# Fitting a nanobody to a charged helical surface

The site on the putative F protein of prophage MuSo1, from Bacillus, posed a mixed chemical problem: its helices displayed aromatic and aliphatic side chains among acidic and basic ones. A binder had to cover nonpolar surface without leaving buried charges unpaired. All structures and binding effects described here were inferred by computation, not observed in experiments.

Target sequence: MLLEDKVLKKHFNSARREQIFIEEYSKLLIKAVANGDMKKANETVNELRKSVKQLDQYIKSKRDFDRIVEVIPSKDFFEKKLEGMI

Starting nanobody (VHH) sequence: DVQLVESGGGLVQPGGSLRLSCVASGFTVSSDTMGWVRQAPGKGLEWVSYIRPAGVTAYADSVEGRFAISRDNAKNTLYLQMNRLKPEDTAVYYCAKEYLGGSYSYSGLDIIAGQGTQVTVSS

The two are predicted to dock like this:
């Protein structure tokens, strides 16, 4: 998985979980469309959107953290303190 | 009030099986993302398995093929069938519901969980 550099360490497992959900719901969507089951296809798109939104929030959290840490003189100290908040 | 009550843990030999149960009250298990997390001695929380609408499941790599999550909507109960247990599966297991209303999005730990049930896998 390629998201480890894009999320905080405390979010790694949750981000991995959402990526798994995106993979599985994508397979369901393709199957639903192939079977002409557009009700299931639409429901599946809604579930995909939830996972994409959650990943977006994890990625934003990393970007926000990186901005804060970049303006603090003791970056390593600050990062260690936040990692311990898990 | 939302409550989750885990049960079914115990002491089992390697290779054995256990089935954990989680009875929910205050919400309906079928409408949310529900799952199991665990905490081994001296370690942080690790997600184990989740189940979502349409029966979509996810498993941590360390348990895939050995564990099976399911739910019984009539009993408002979530299950975790654990097979071929290993000593590294030793942990307190928690039933979890993700908390969706918070603005604390970078936490990743905004879950509602019960008191947990101990699983010990030892010779």
């Amino acid at each position: 998985m390629l998201l480890e550099d894009k999320v905080l360490k405390k979010h790694f497992n949750s981000a991995r979980r959402e990526q798994i959900f995106i993979e599985e719901y994508s397979k369901l969507l393709i199957k639903a469309v192939a079977n002409g089951d557009m009700k299931k296809a639409n429901e599946t798109v809604n579930e995909l959107r939830k996972s994409v939104k959650q990943l977006d929030q994890y990625i934003k959290s990393k970007r926000d953290f990186d901005r804060i840490v970049e303006v603090i003189p003791s970056k390593d100290f600050f990062e260690k303190k936040l990692e311990g908040m898990i | 009030d939302v409550q989750l009550v885990e049960s079914g843990g115990g002491l089992v030999q390697p290779g054995g099986s256990l089935r954990l149960s989680c009875v929910a009250s205050g919400f309906t298990v079928s409408s949310d993302t529900m799952g199991w997390v665990r905490q081994a001695p001296g370690k942080g929380l690790e997600w184990v398995s989740y189940i979502r609408p349409a029966g979509v499941t996810a498993y941590a790599d360390s348990v895939e093929g050995r564990f099976a999550i399911s739910r019984d909507n009539a009993k408002n109960t979530l299950y975790l069938q654990m097979n071929r247990l290993k000593p590294e599966d030793t942990a307190v297991y928690y039933c979890a519901k993700e908390y969706l209303g918070g603005s604390y999005s970078y936490s990743g730990l905004d879950i509602i969980a019960g008191q947990g049930t101990q699983v010990t896998v030892s010779s």

Numbering runs sequentially along each chain, without an antibody scheme. Every mutation was in the binder, and each candidate was built from and compared with the best design so far.

## CDR2 and its surroundings

The first candidate, with isoleucine in place of both Arg52 and Pro53 in the CDR2 loop and glutamine in place of Glu98 in CDR3, was disfavored by the calculation. Arg52 had formed salt bridges with target Glu18 and Glu47, Pro53 a backbone hydrogen bond with target Tyr25, and Glu98 a salt bridge with target Arg17. No reliable pose emerged, possibly because charge pairing was lost.

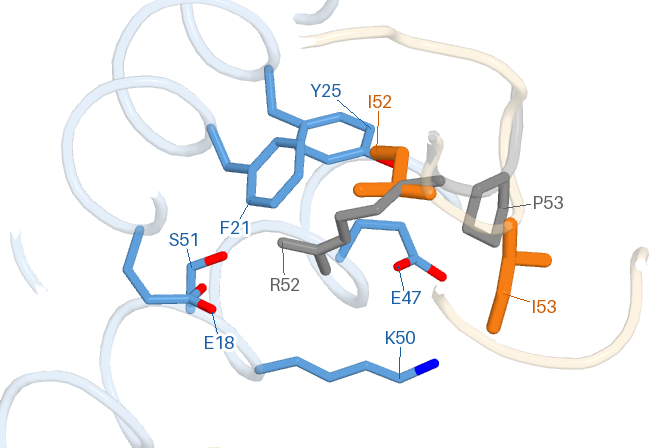
Isoleucine in place of Arg52 and Pro53, overlaid on the earlier pose, with old side chains gray, new ones orange and target residues, including Glu18 and Glu47, blue. In every panel, a dashed line is a polar contact in that particular model; only those that persist from model to model count as bonds in the text.

Tyrosine in place of Arg52, with leucine in place of Tyr106 in CDR3, was also disfavored. Arg52 had rested against target Phe21 and Tyr25, whereas Tyr106 had only grazed the target. A ring might preserve packing but not salt bridges, although the pose was too uncertain to check this.

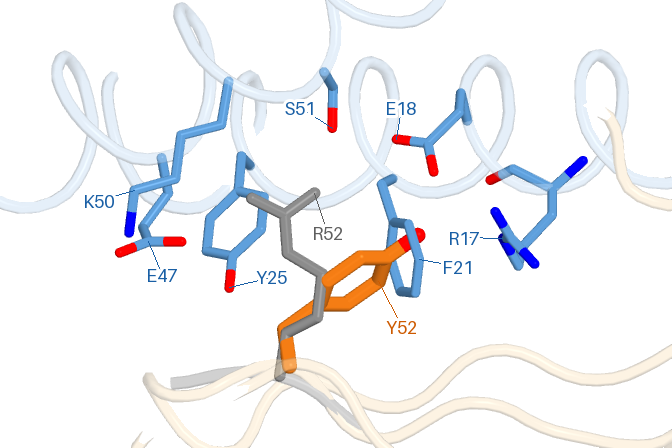
Tyrosine in place of Arg52, overlaid on the earlier pose near target Glu18, Phe21 and Glu47.

The calculation disfavored arginine in place of Thr57 combined with isoleucine in place of Ala58. At this end of CDR2, Thr57 had brushed target Phe21, and Ala58 had fitted against target Ile20 and Phe21. The candidate could not be placed confidently, perhaps because of its added bulk.

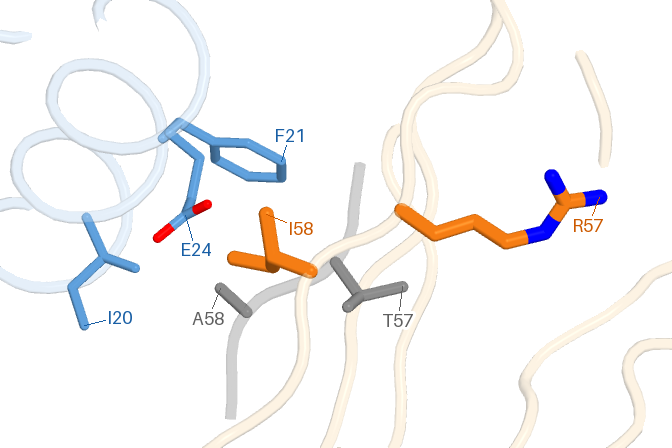
Arginine in place of Thr57 and isoleucine in place of Ala58, beside target Ile20, Phe21 and Glu24.

## Around the target's aromatic residues

Asparagine in place of Pro53 and tyrosine in place of Val56 were disfavored together. Pro53 had leaned on target Glu47, and Val56 on target Phe21 and Tyr25. A looser loop or an oversized ring could explain why no dependable pose resulted.

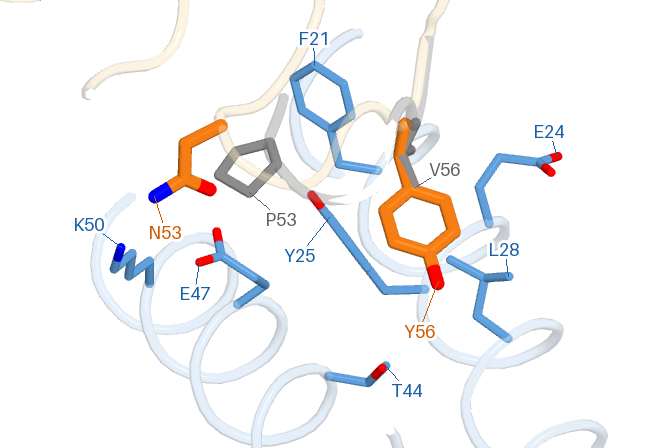
Asparagine in place of Pro53 and tyrosine in place of Val56, overlaid on the earlier pose near target Phe21, Tyr25 and Glu47.

On its own, proline in place of Val56 was disfavored by the calculation. The pose became uncertain. Proline restricts the backbone and lacks an amide hydrogen, so it may have distorted the segment facing the target's rings.

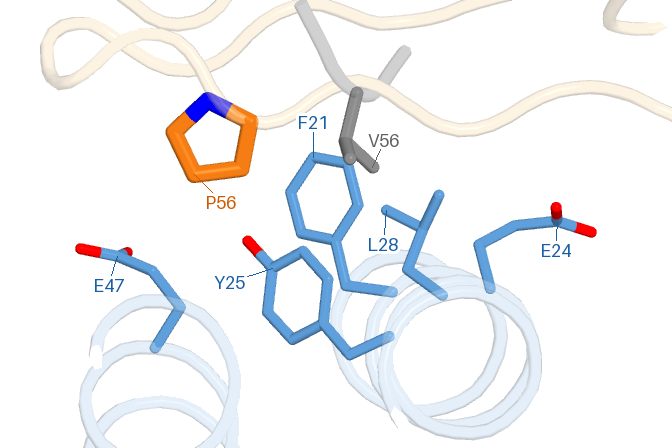
Proline in place of Val56, near target Phe21 and Tyr25.

Next came aspartate in place of Ser31 in CDR1 and leucine in place of Val56, a pair the calculation disfavored. Ser31 had made no lasting contact. Leucine may have fitted the aromatic patch less neatly than valine, but without a trustworthy pose or separate tests, the added charge remained a suspect too.

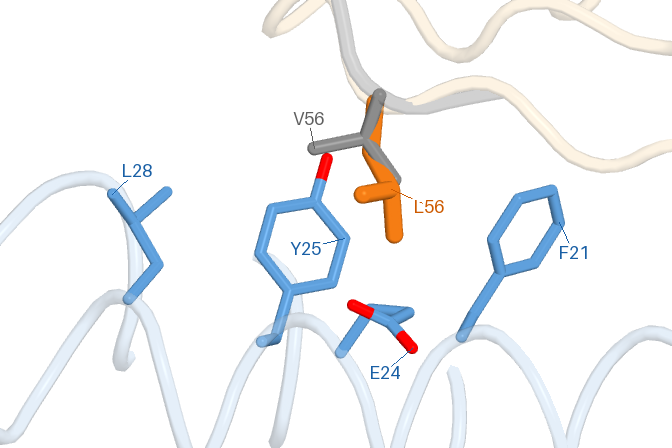
Leucine in place of Val56, near target Phe21, Tyr25 and Leu28.

Phenylalanine in place of both Tyr50 and Tyr106 was disfavored. Tyr50, on the strand entering CDR2, had lain against target Arg17 and Phe21, while Tyr106 had skimmed target Lys10 and His11. Only hydroxyl groups were removed, and the old contacts did not explain why the pose became unreliable.

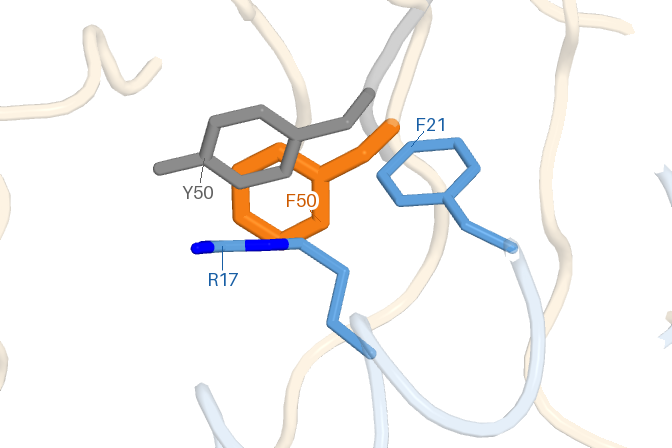
Phenylalanine in place of Tyr50, beside target Arg17 and Phe21.

The calculation disfavored methionine in place of Arg52 together with tryptophan in place of Ala58. It found no convincing arrangement. Methionine could not replace arginine's charge, and tryptophan may have crowded target Ile20 and Phe21, where a methyl group had sat.

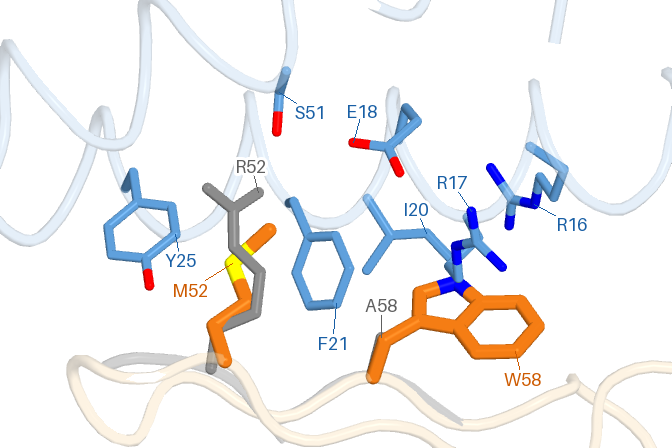
Methionine in place of Arg52 and tryptophan in place of Ala58, overlaid on the earlier pose near target Glu18, Ile20 and Phe21.

With glycine in place of Arg52 and leucine in place of Ser107 in CDR3, the candidate was disfavored. Its placement was unresolved. Ser107 had only lightly touched target Lys10, so removing the well-connected arginine side chain seemed the likelier cause.

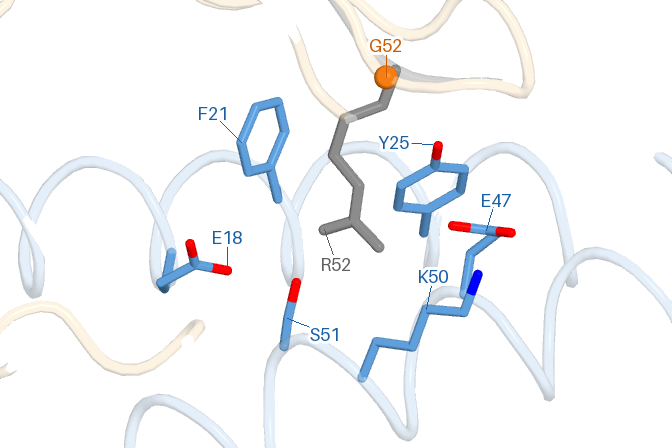
Glycine in place of Arg52, overlaid on the earlier pose near target Glu18, Glu47 and Ser51.

Histidine in place of Asp32 in CDR1, plus serine in place of Val56, was disfavored as well. Asp32 had lacked a steady partner, while small, polar serine would probably cover the target's rings poorly. No firm pose emerged, and the starting sequence remained the best design so far.

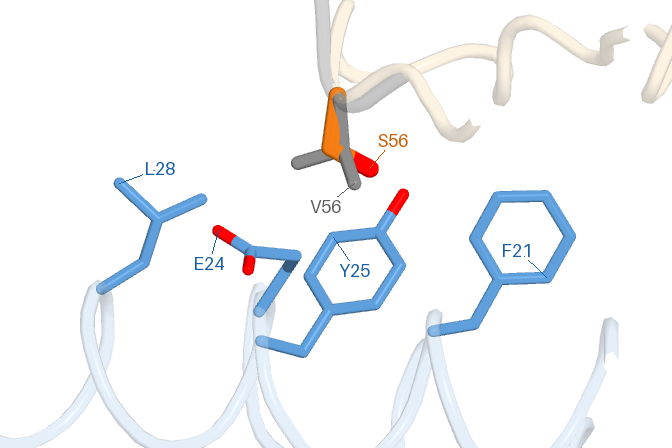
Serine in place of Val56, overlaid on the earlier pose near target Phe21 and Tyr25.

## The CDR2 tip and the CDR3 flank

Leucine in place of Ala54 was favored by the calculation and carried forward. At the tip of CDR2, alanine had scarcely reached target Leu28. In a shifted pose, leucine nestled against target Tyr25, Leu28, Glu43 and Thr44, suggesting that its longer nonpolar side chain covered surface alanine had left open.

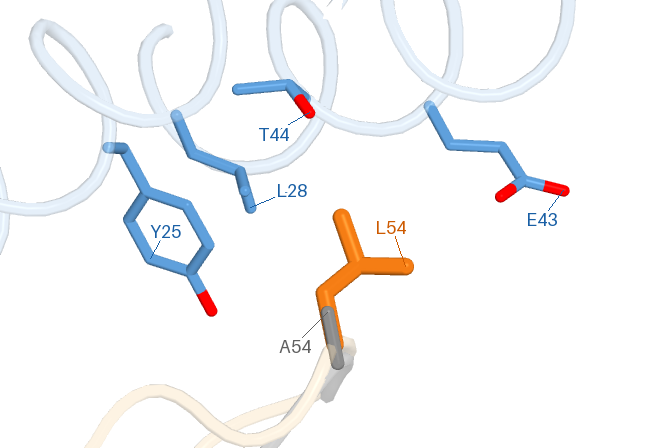
Leucine in place of Ala54, among target Tyr25, Leu28, Glu43 and Thr44.

Lysine in place of Arg52 was strongly disfavored. Besides its salt bridges and packing, arginine had donated hydrogen bonds to target Ser51 and the backbone of target Glu47. Lysine kept the charge yet gave no reliable pose, implying that arginine's flat guanidinium group, able to engage several partners at once, mattered.

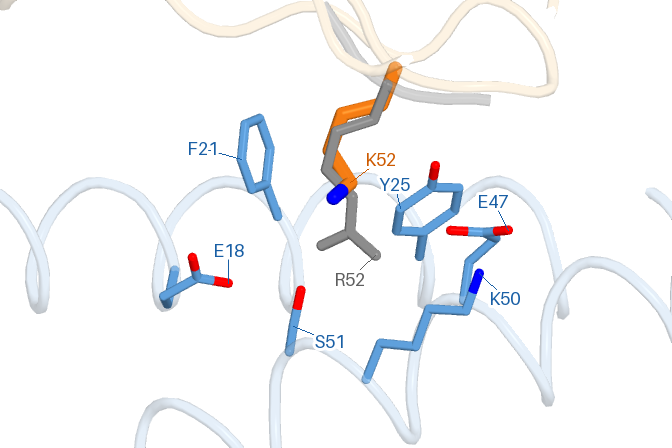
Lysine in place of Arg52, near target Glu18, Glu47 and Ser51.

The calculation was essentially indifferent to arginine in place of Ser107, which was not kept. Neither side chain held a steady target contact. The pose shifted, and packing was lost between binder Trp47 and target Asn13 and between binder Ala58 and target Ile20, without evident cost.

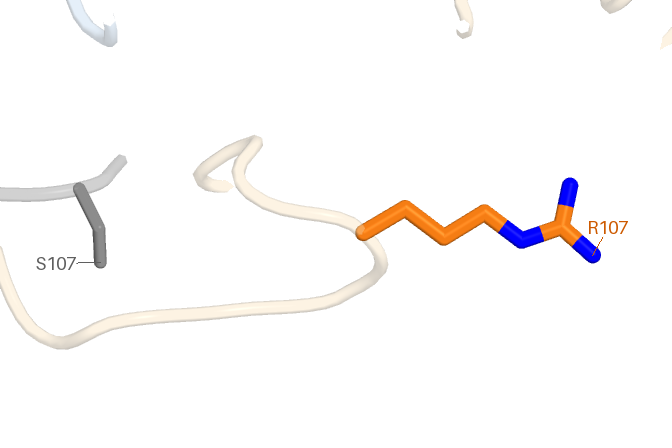
Arginine in place of Ser107, with the old binder overlaid on the new pose and no target residue close enough to draw.

Arginine in place of Pro53 was favored and joined the best design so far. It preserved the backbone hydrogen bond to target Tyr25 and the packing against target Glu47, while adding a salt bridge to that glutamate. This charge pairing plausibly explained the gain.

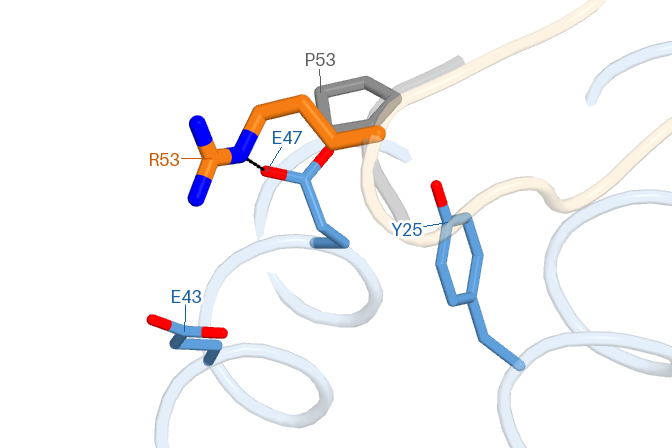
Arginine in place of Pro53, beside target Tyr25, Glu43 and Glu47.

## Position 50 and CDR3

The calculation favored tryptophan in place of Tyr50, aspartate in place of Ser103 and asparagine in place of Ser105, and all were carried forward. Tryptophan retained packing with target Arg17 but not Phe21. Neither CDR3 position had a steady contact before or after, so the contacts left the gain unexplained.

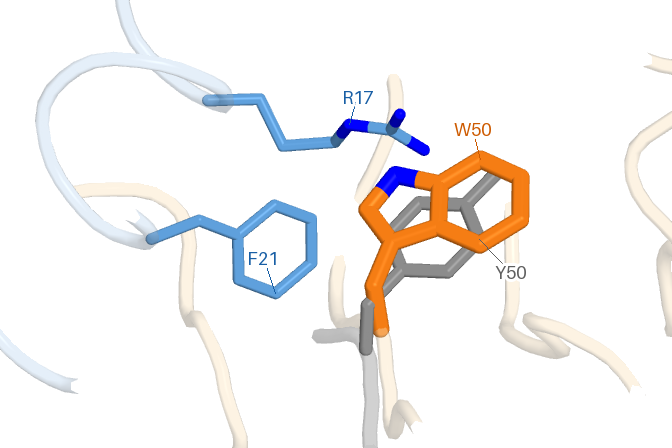
Tryptophan in place of Tyr50, beside target Arg17 and Phe21.

Tyrosine in place of Trp50, with threonine in place of Ile111 in CDR3, was favored, and both were kept. Tyrosine regained target Phe21, while position 111 remained without a steady partner. As the pose shifted, binder Tyr99 gained packing with target Arg17 and Gln54 and a hydrogen bond to target Glu18. Target Tyr25 lost its hydrogen bond with binder Arg52 and its packing with binder Leu54, and binder Glu98 lost its salt bridge to target Arg17. Neither mutation could be credited alone.

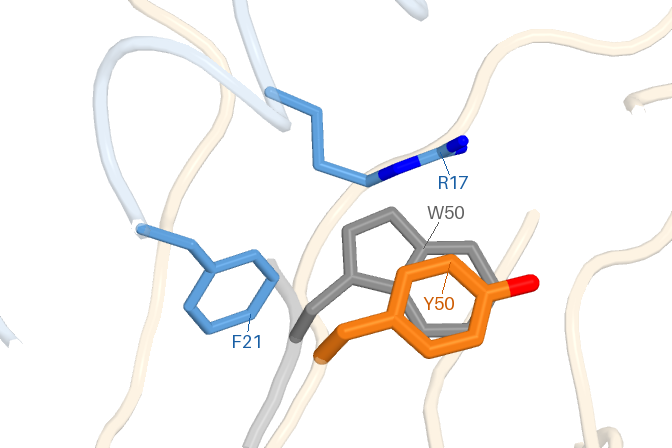
Tyrosine in place of Trp50, beside target Arg17 and Phe21.

## Loop side chains along the helices

Tyrosine in place of Arg53 and methionine in place of Val56 were disfavored together. Tyrosine packed against target Tyr25, Glu43 and Glu47 but gave up arginine's salt bridge, by then with Glu43. Methionine reached target Leu28, while binder Leu54 lost its packing with target Leu28, Glu43 and Thr44. The new side chains may have displaced their neighbor.

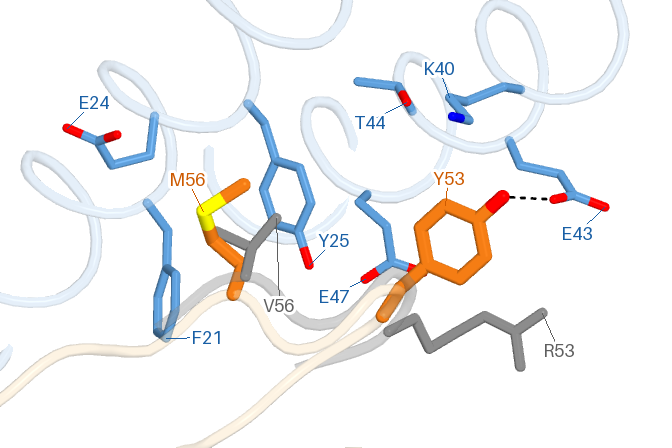
Tyrosine in place of Arg53 and methionine in place of Val56, near target Phe21, Tyr25, Glu43 and Glu47.

Valine in place of Thr57, with threonine in place of Tyr104 in CDR3, was neither favored nor disfavored, and the pair was dropped. Position 57 still only grazed target Phe21 and Glu24. Tyr104 had made a backbone hydrogen bond to target Gln54 and rested on target Gln57, whereas threonine merely brushed target Ser14, Arg17 and Tyr58. Binder Arg53 no longer lay near the like charge of target Lys50, perhaps offsetting those losses.

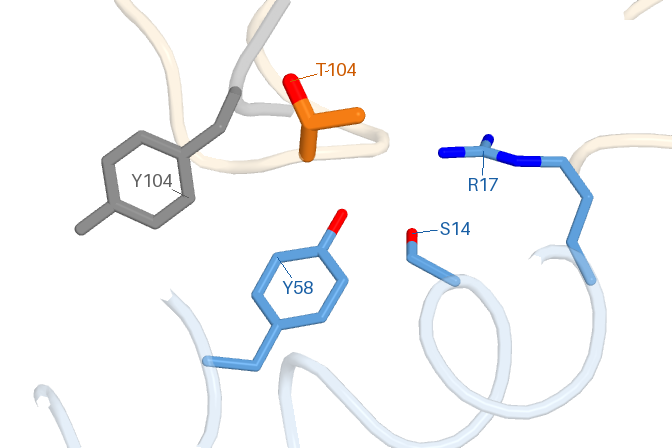
Threonine in place of Tyr104, with the old binder overlaid on the new pose near target Ser14, Arg17 and Tyr58.

## The whole interface

The best design overall differed from the start by Arg53, Leu54, Asp103, Asn105 and Thr111. The calculation strongly favored it over the start and predicted its interface confidently.

Final sequence: DVQLVESGGGLVQPGGSLRLSCVASGFTVSSDTMGWVRQAPGKGLEWVSYIRRLGVTAYADSVEGRFAISRDNAKNTLYLQMNRLKPEDTAVYYCAKEYLGGDYNYSGLDTIAGQGTQVTVSS

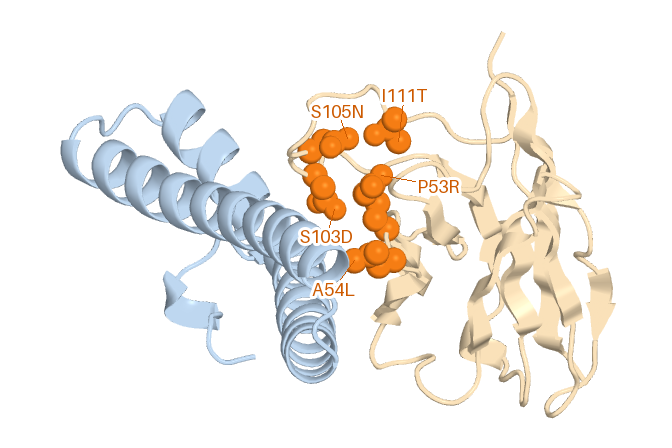
The final complex, with the target pale blue, the binder pale orange and side chains differing from the start as orange spheres.

The predictions favored a binder anchored by Arg52, bridging target Glu18 and Glu47 while lying against Phe21 and Tyr25. Beside it, they preferred arginine at binder position 53, near the target's glutamates, and nonpolar leucine at 54, reaching target Leu28. Aromatic Tyr50, compact Val56 and small Ala58 completed the binder's cover of target Phe21.

In the final model, binder Trp47 and Tyr99 packed against target Arg17, and binder Asp32, Asp61 and Asp103 paired with target Lys50, Arg16 and Arg17, respectively. The CDR3 backbone formed hydrogen bonds with target Gln54. None of these contributions was tested alone.

The predictions argued against replacing Arg52, even with lysine, and against proline at position 56. Less certainly, because those mutations came in combinations, they also disfavored larger or polar residues at 56 and bulk at 58.